The binder covers a broad surface of a uracil-DNA glycosylase from Micrococcaceae, where helices and loops surround a short stretch of strand. Aromatic rings, prolines and aliphatic side chains make up much of this surface, with polar and charged groups scattered among them. The binder is an 80-residue minibinder that lays two helices across it. All structures and binding effects described here are predictions, as none of these designs has been made or tested.

Target sequence: MHSVDECRIVSLFSNTGEASPRGYVWAGDDAAATRLLGLQYQLGLRPEWIMPWNAYPWFTPGEANGKLTPEQLHAGLKPLLTFLKTVPRVSAIVAHGTEANRLAQMLLKTDNPLIWRRGLKVYKARALHGRAFAGSKERQTEWLIEMGRAYADAMARAGLQAGRA

Starting binder sequence: MKEEVLAQIKSFKNFQFKALENAKKEGDKELVKYIIRQFKVQIKIMEKLAKDYGMEKELEEVKKEYFEKSKEVKKKLKKQ

In silico complex, binder last:
């Protein structure tokens, strides 16, 4: 089995969040990673089905709640297209946050047969960084439920069935 | 594009390390297994990308670091 052919869903993030002089940061804080991977585990998502990607994986000075300039968003488009060529069976993107969703929508509008032939669908979910989850425990639970729904919709789009509960 | 690939590889490593360390601290053996399995599968996709853009050495360094860390985490969880 080729792992690139098993991947069906891309988890798309806006930027890496934490600042670094070299721009090499990850897709959120410690809690973000736990929220995402814990949720995917609880939903029965097989690891083979999902690949994360950052719209803009570099340092964003003066972080503005995951916001990206139009120039930064455009800079992310070609690399995302190139990545999607590497994973030819991906048919769903779960876009975490407004900027990730904007890049995903730009992708859907490209005149590229490799994108529209797949029937690629985009499902919006909340951003994972700490400020995006700043709220009451009740609100955090609601946001996790909505995120779980986005992944369930992505699984259904990709023809995937969760493992046993 | 080479710089983009490097940035994504490093972001991937840092994300995986953070998730693995948190799962270890919580003593969640099953989540640790899931995270390690996810890395093993996802790194193969990164290998394809790294090969296409000449980043094999950088990716091999990431793999070495991760598997050393994962061995330590698994060992500590078995003794608890």
């Amino acid at each position: 089995m080729h792992s690139v052919d098993e991947c069906r869903i891309v988890s798309l993030f806006s930027n890496t969040g934490e600042a670094s002089p070299r721009g090499y940061v990850w897709a959120g804080d410690d809690a973000a990673a736990t929220r995402l991977l814990g949720l995917q585990y609880q939903l029965g998502l097989r690891p083979e089905w999902i690949m994360p990607w950052n719209a803009y994986p570099w340092f964003t000075p003066g972080e503005a709640n995951g916001k990206l300039t139009p120039e930064q968003l455009h800079a992310g488009l070609k690399p995302l297209l190139t990545f999607l060529k590497t994973v030819p069976r991906v048919s769903a993107i779960v876009a975490h946050g407004t900027e990730a969703n904007r890049l995903a929508q730009m992708l859907l509008k490209t005149d590229n047969p490799l994108i529209w032939r797949r029937g690629l669908k985009v499902y919006k979910a909340r951003a994972l960084h700490g400020r995006a989850f700043a709220g009451s425990k009740e609100r955090q639970t609601e946001w996790l439920i909505e995120m779980g729904r986005a992944y369930a919709d992505a699984m259904a789009r990709a023809g995937l069935q969760a493992g046993r509960a | 594009m080479k710089e983009e690939v490097l940035a994504q590889i490093k972001s991937f490593k840092n994300f995986q390390f953070k998730a693995l360390e948190n799962a270890k601290k919580e003593g969640d053996k099953e989540l640790v297994k899931y995270i390690i399995r996810q890395f093993k599968v996802q790194i193969k996709i990164m290998e394809k990308l790294a090969k296409d853009y000449g980043m094999e050495k950088e990716l091999e360094e990431v793999k070495k670091e991760y598997f050393e860390k994962s061995k330590e985490v698994k060992k500590k969880l078995k003794k608890q």

Each round applies one or more substitutions to the current lead, initially the starting binder, and is judged against it. Substituted positions always belong to the binder, and the residues they contact belong to the target.

## Round 1

L6F+K10F+Y34T alters both helices. L6 has no persistent contact, K10 rests on target Y24, and Y34 lies against target Q40, Y41 and P47 while hydrogen bonding to the L45 backbone. The modelled interface is about as good as before, so the starting binder remains the current lead. Both phenylalanines meet target Y24, whereas T34 makes no lasting contact. Gains on helix 1 may offset the lost tyrosine, but the effects cannot be separated.

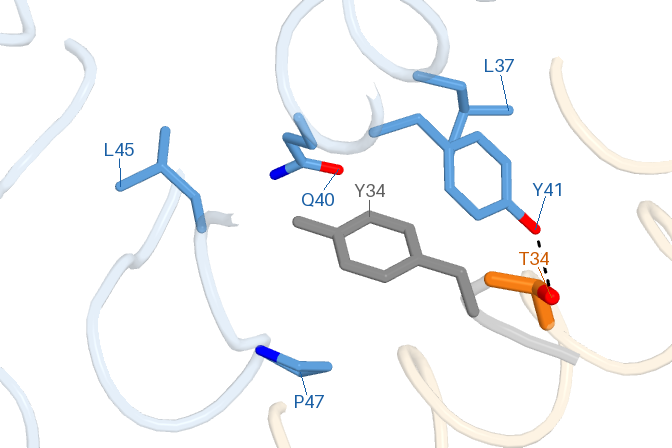
Y34T beside target Q40, Y41, L45 and P47, with the old side chain gray, the new one orange and target residues blue. These views use one predicted model apiece and draw its polar contacts as dashes; the text counts only contacts that most of the models share.

## Round 2

F12I replaces a helix 1 ring that only grazes target P52. The modelled interface improves, and this variant becomes the current lead. I12 sits against P52, as does binder Q42, although Q42 loses its hydrogen bond to the target I50 backbone and binder K18 its salt bridge to target D30. The compact, branched side chain probably fits the proline better than the ring does.

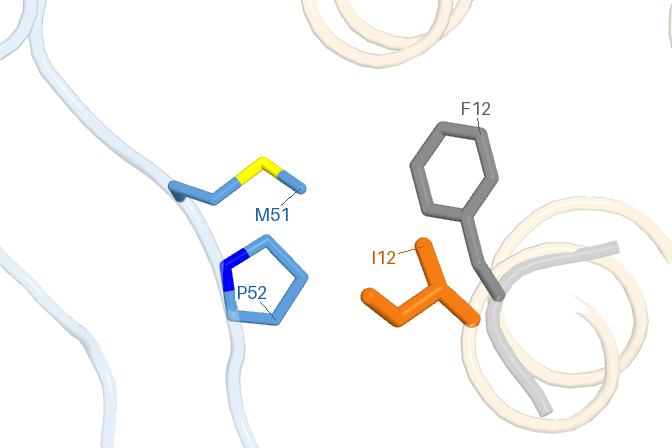
F12I with target M51 and P52.

## Round 3

Q8R+Q38M+M46R changes Q8, which contacts target W53, N54 and P57 and hydrogen bonds to the N54 backbone; Q38, which bonds to target Q40 and touches P47; and M46, which lies on target M51. The modelled interface deteriorates sharply, and no reliable binding arrangement emerges. Two long cations may be hard to accommodate on this largely nonpolar patch, though no single substitution can be blamed.

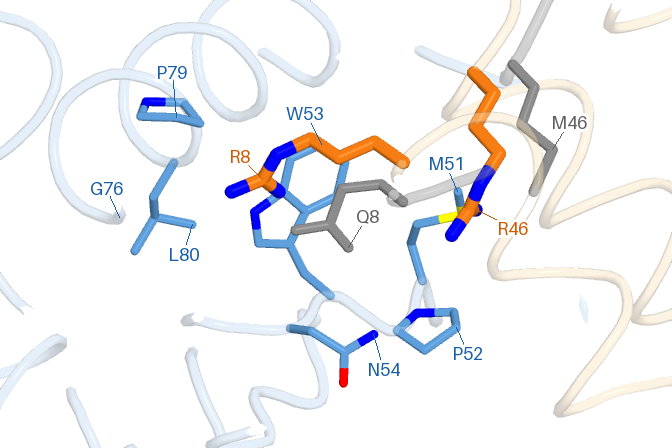
Q8R and M46R laid onto the earlier design's pose, near target M51, P52, W53 and N54.

## Round 4

Q38L removes the helix 2 amide that hydrogen bonds to target Q40 and touches P47. With leucine in its place the modelled interface holds level, and the current lead is kept. L38 retains P47 and reaches target L37, so added nonpolar contact plausibly makes up for the hydrogen bond.

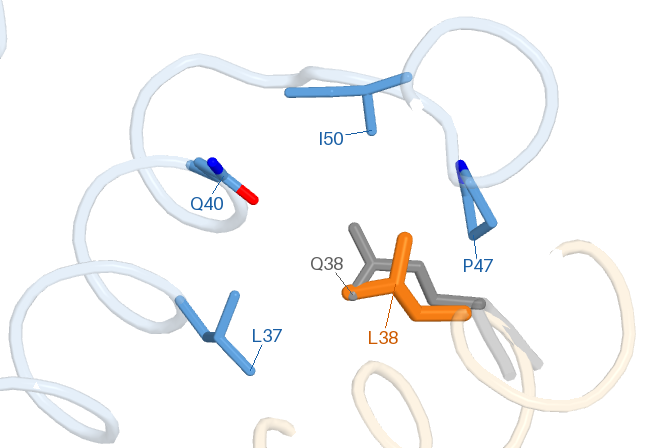
Q38L among target L37, Q40, P47 and I50.

## Round 5

S11N enlarges a helix 1 residue that hydrogen bonds to target N54. Little changes in the modelled interface, and the substitution is not carried forward. N11 preserves the bond, touches target P57 and bonds to its backbone, but binder I12 leaves target P52 and A7 leaves Y24. These shifts may cancel.

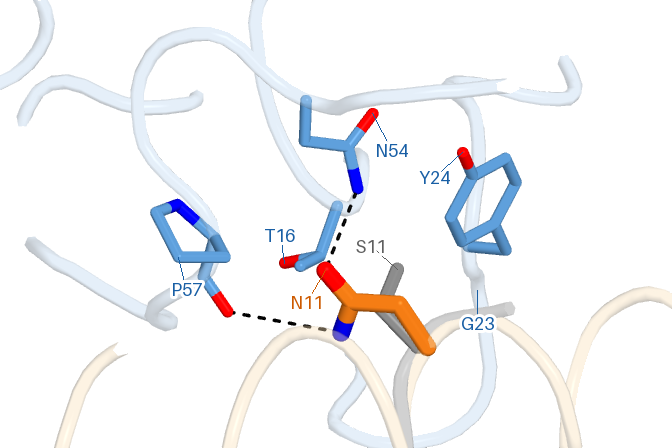
S11N with target Y24, N54 and P57.

## Round 6

A19L adds bulk where a helix 1 alanine meets target A33 and L37 and its backbone hydrogen bonds to T34. A large deterioration of the modelled interface follows. L19 still contacts A33 and L37, but the backbone bond disappears, binder F15 loses target L37, and I12 loses P52. The helices seem to approach too closely here for leucine to fit without displacing its neighbours.

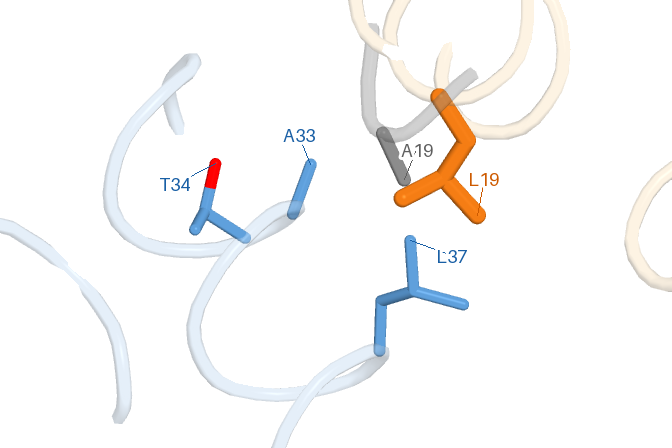
A19L facing target A33, T34 and L37.

## Round 7

E3K reverses a charge near the start of helix 1, where the glutamate only brushes target W58. The modelled interface is essentially unchanged, and the current lead stands. K3 is just as marginal a partner for W58, suggesting that this position is too peripheral for its charge to matter much.

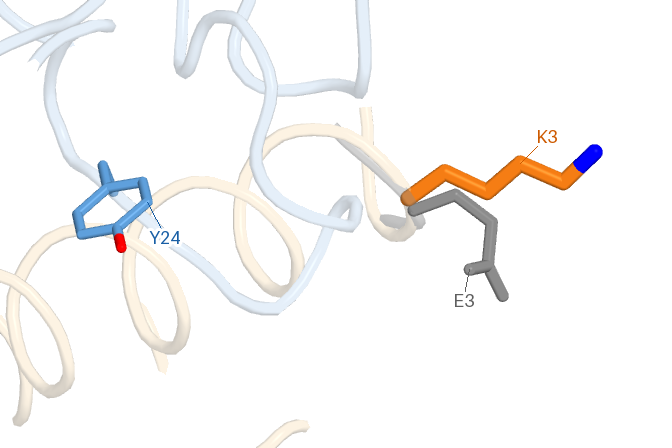
E3K with target Y24.

## Round 8

S11T+K18Q+A19L falls entirely on helix 1. S11 hydrogen bonds to target N54, K18 lies on target W26 and bonds to the G28 backbone, and A19 meets target A33, T34 and L37. The modelled interface deteriorates severely, leaving the binder's placement uncertain. A19L is damaging on its own and could account for this, so little can be learned about T11 or Q18.

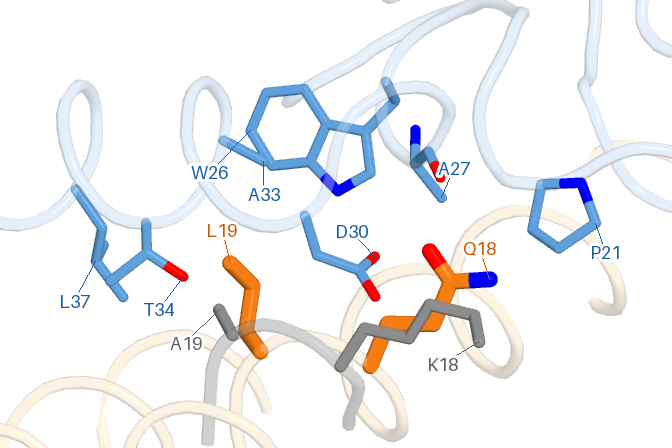
A19L and K18Q near target W26, D30, A33, T34 and L37.

## Round 9

Q8T shortens the glutamine that reaches across target W53, N54 and P57 to bond with the N54 backbone. This one change makes the modelled interface deteriorate drastically, with no dependable bound structure. Threonine is polar but probably too short to make the same bond, and its branching is less suited to a helix. The glutamine appears to be an anchor.

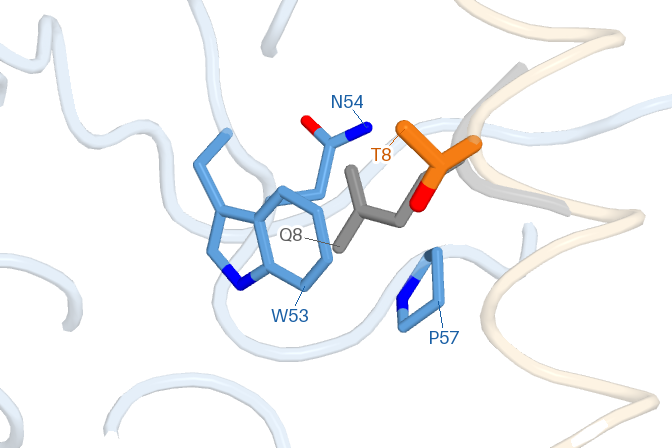
Q8T with target W53, N54 and P57.

## Round 10

In E4I+A19N+Y34M, the outgoing E4 contacts target W58 and P79, A19 sits against the target helix at A33, T34 and L37, and Y34 spans target Q40, Y41, L45 and P47. The modelled interface deteriorates greatly. I4 keeps both partners, but N19 scarcely reaches A33 and M34 holds only Y41. The loss therefore more likely arises at positions 19 and 34, although neither is isolated here.

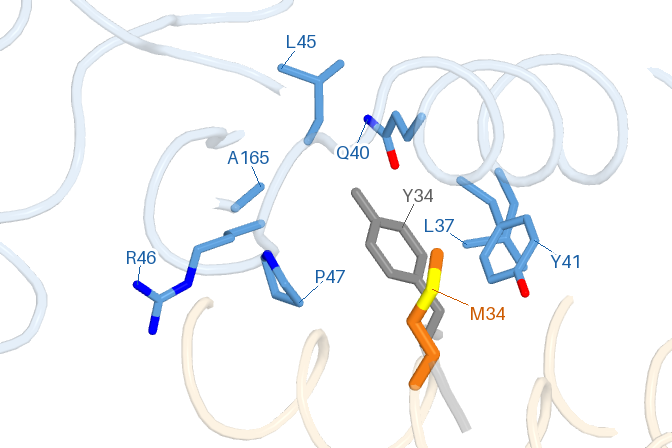
Y34M beside target Q40, Y41, L45 and P47.

## Round 11

A7G+A19G+L31P removes two methyl groups and puts a proline in helix 2. A7 nestles among target Y24, P57 and W58, A19 lies on target A33 and L37, and L31 covers target G38. The modelled interface deteriorates. G7 only skims Y24 and P57, G19 skims L37, and P31 makes a faint contact with target Y41. Thinner packing and less stable helices, typical of glycine and proline, may both contribute.

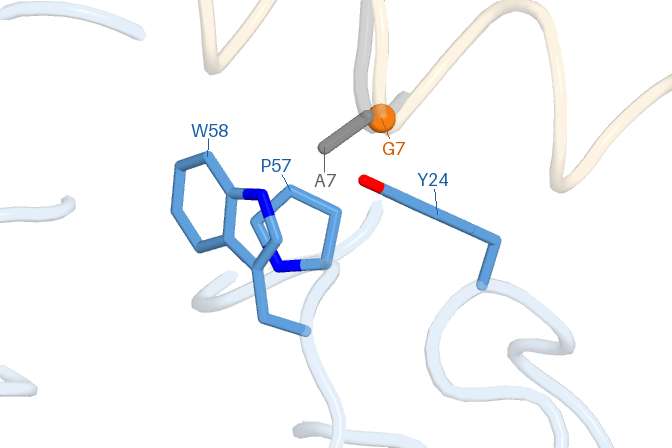
A7G with target Y24, P57 and W58.

## Round 12

Y34K exchanges the ring that covers target Q40, Y41, L45 and P47, and bonds to the L45 backbone, for a flexible cation. The result is a steep deterioration of the modelled interface. Of those partners K34 keeps only Y41, and binder F15 and A19 lose target L37 and A33, respectively. Since the variant carrying T34 in round 1 holds level, losing the ring may not be the whole cause; a positive charge near target R46 could add to the cost.

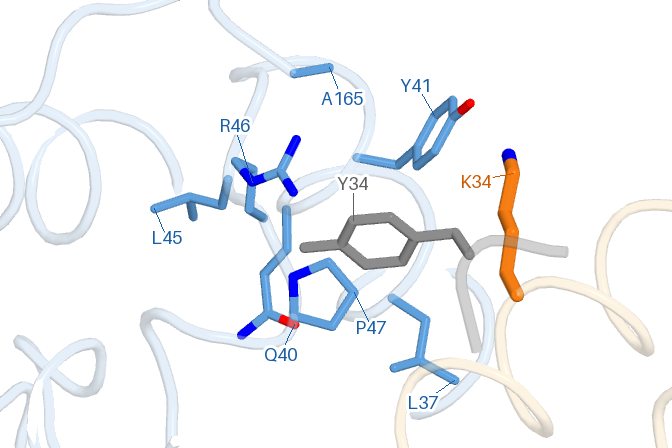
Y34K near target Q40, Y41, L45, R46 and P47.

## Round 13

A7M+Q8L+N22K acts on helix 1, where A7 contacts target Y24, P57 and W58, Q8 bonds to the target N54 backbone beside W53 and P57, and N22 bonds to target T34. Here the modelled interface deteriorates substantially. M7 hardly reaches P57, L8 keeps only W53, and K22 touches T34 without a hydrogen bond. Binder S11 also loses its bond to target N54, so the helix has probably lost much of its polar anchoring.

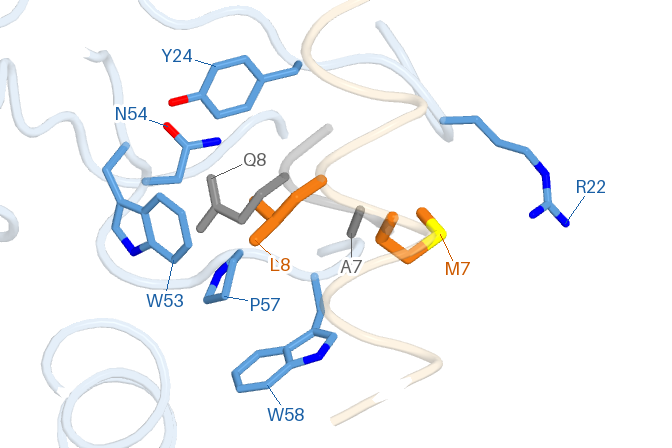
Q8L and A7M near target Y24, W53, N54, P57 and W58.

## Round 14

Q8L+R37I+Q38L makes three polar positions aliphatic. Q8 bonds to the target N54 backbone, and Q38 to target Q40. R37 rests on target P47 and forms a salt bridge with E48, but lies close to the like charge of R46. The modelled interface deteriorates heavily, and the binder finds no convincing position. Q38L is tolerated alone, while every replacement of Q8 accompanies a large loss, making Q8L the main suspect without clearing R37I.

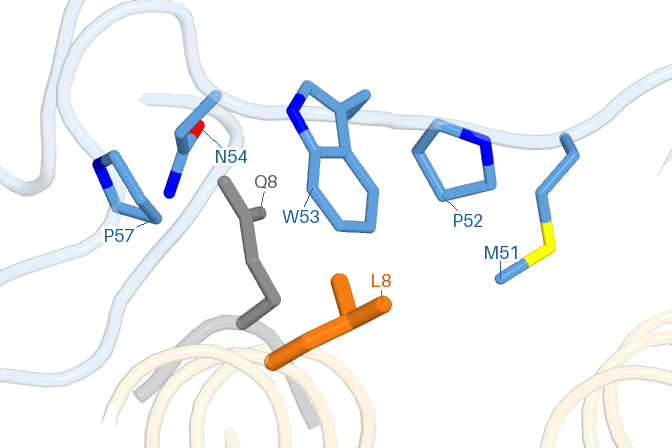
Q8L with target P52, W53, N54 and P57.

## Round 15

F15N puts a small amide in place of the helix 1 ring that lies against target W26, A33 and L37. The modelled interface deteriorates as a result. N15 contacts target V25 and W26 but no longer reaches A33 or L37, and binder A19 loses A33 as well. A large nonpolar side chain seems necessary to bridge the target's loop and helix.

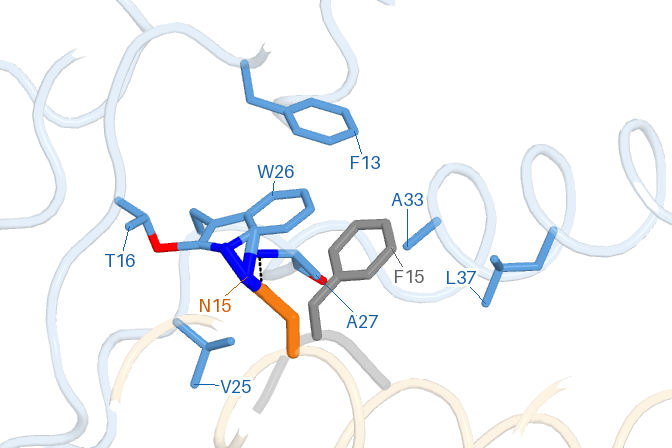
F15N among target V25, W26, A33 and L37.

## Round 16

E4K+K18Y+I45E replaces E4, which touches target W58 and P79; K18, which lies on target W26 and bonds to the G28 backbone; and I45, which sits among target S3, V4, C7, M51 and V87. The modelled interface deteriorates so far that no trustworthy complex is obtained. Burying a carboxylate in the mostly hydrophobic site of I45 is a plausible cause, though the other substitutions may share responsibility.

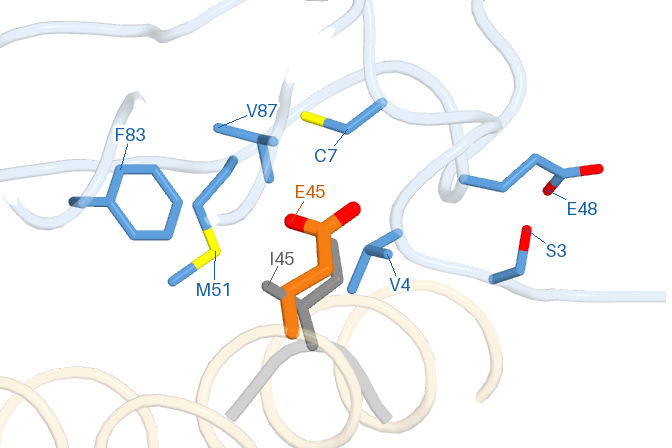
I45E with target S3, V4, C7, M51 and V87.

## Round 17

K10Y+R37A+V41E involves both helices. K10 rests on target Y24, R37 touches target P47 and pairs with E48 close to R46, and V41 contacts target P47 and E48. Together the substitutions improve the modelled interface, and the variant becomes the current lead.

Y10 lies against target R22 and Y24 and hydrogen bonds to R22. A37 keeps P47, giving up the salt bridge but also the likely repulsion from R46. E41 retains the valine's partners and bonds to target S3 through both side chain and backbone. Binder K18 regains its salt bridge with target D30. Any of these could help, and their shares are unknown.

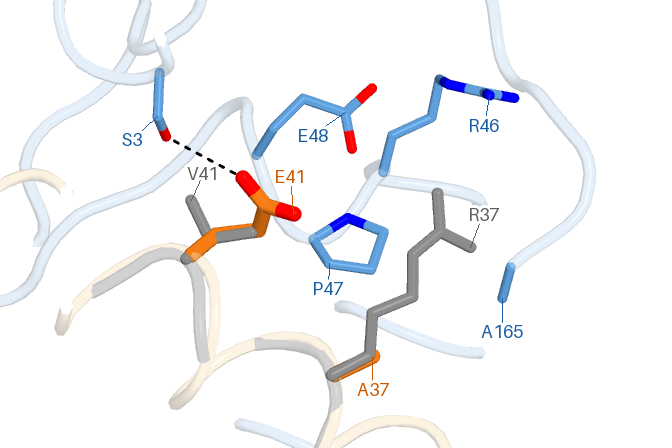
V41E and R37A near target S3, R46, P47 and E48.

## Round 18

V5I slightly enlarges a helix 1 residue with no consistent target contact. The modelled interface neither improves nor deteriorates appreciably, so V5 is retained. I5 does reach target W53, but this extra contact evidently adds little.

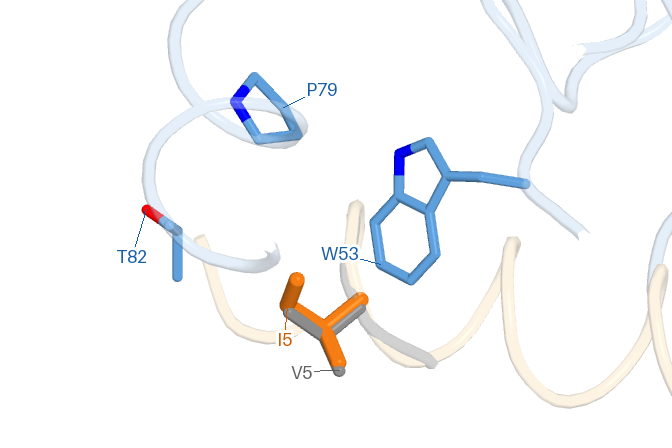
V5I with target W53, P79 and T82.

## Final design

The best design is the one from round 17, carrying K10Y+F12I+R37A+V41E. Its modelled interface is greatly improved over the start and is predicted with confidence.

Final binder sequence: MKEEVLAQIYSIKNFQFKALENAKKEGDKELVKYIIAQFKEQIKIMEKLAKDYGMEKELEEVKKEYFEKSKEVKKKLKKQ

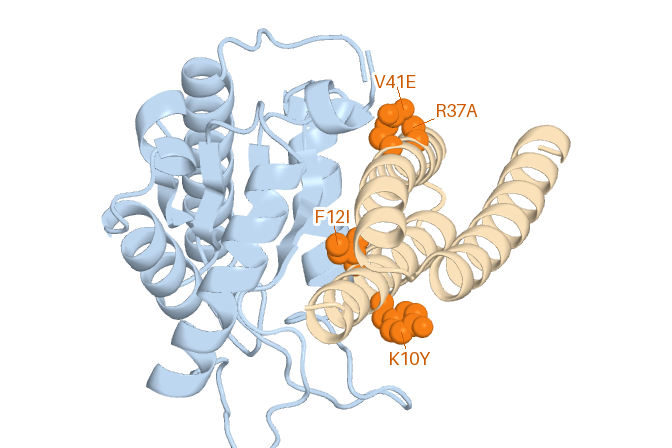
The whole final complex, with the target pale blue, the binder pale orange and side chains that differ from the start as orange spheres.

## Preferences of the target

On helix 1, the predictions favor glutamine at binder position 8, bonded to target N54, and a small hydrogen-bonding residue such as serine or asparagine at 11. They favor compact isoleucine at 12 against target P52, a large nonpolar ring at 15 between target W26 and L37, and alanine at 19, where the helices meet closely. Alanine also appears to suit position 7, although it is varied only in combinations.

On helix 2, tyrosine is the best-supported choice at 34, over target Q40, Y41 and P47. Position 45 probably needs an aliphatic side chain for the patch around target V4, M51 and V87, while 38 accepts glutamine or leucine. Binder Y10, A37 and E41 are favored as a set, offering hydrogen bonds to target R22 and S3 and removing a cation near R46. Positions 3 and 5 are indifferent to the substitutions tried.

The predictions argue against shortening binder Q8, adding bulk at 19, placing a small polar residue at 15 or putting lysine at 34. On weaker evidence, they also disfavor a charge at 45 and glycine or proline in the contacting helices. Extra contacts alone do not ensure better predicted binding, particularly when they displace existing ones.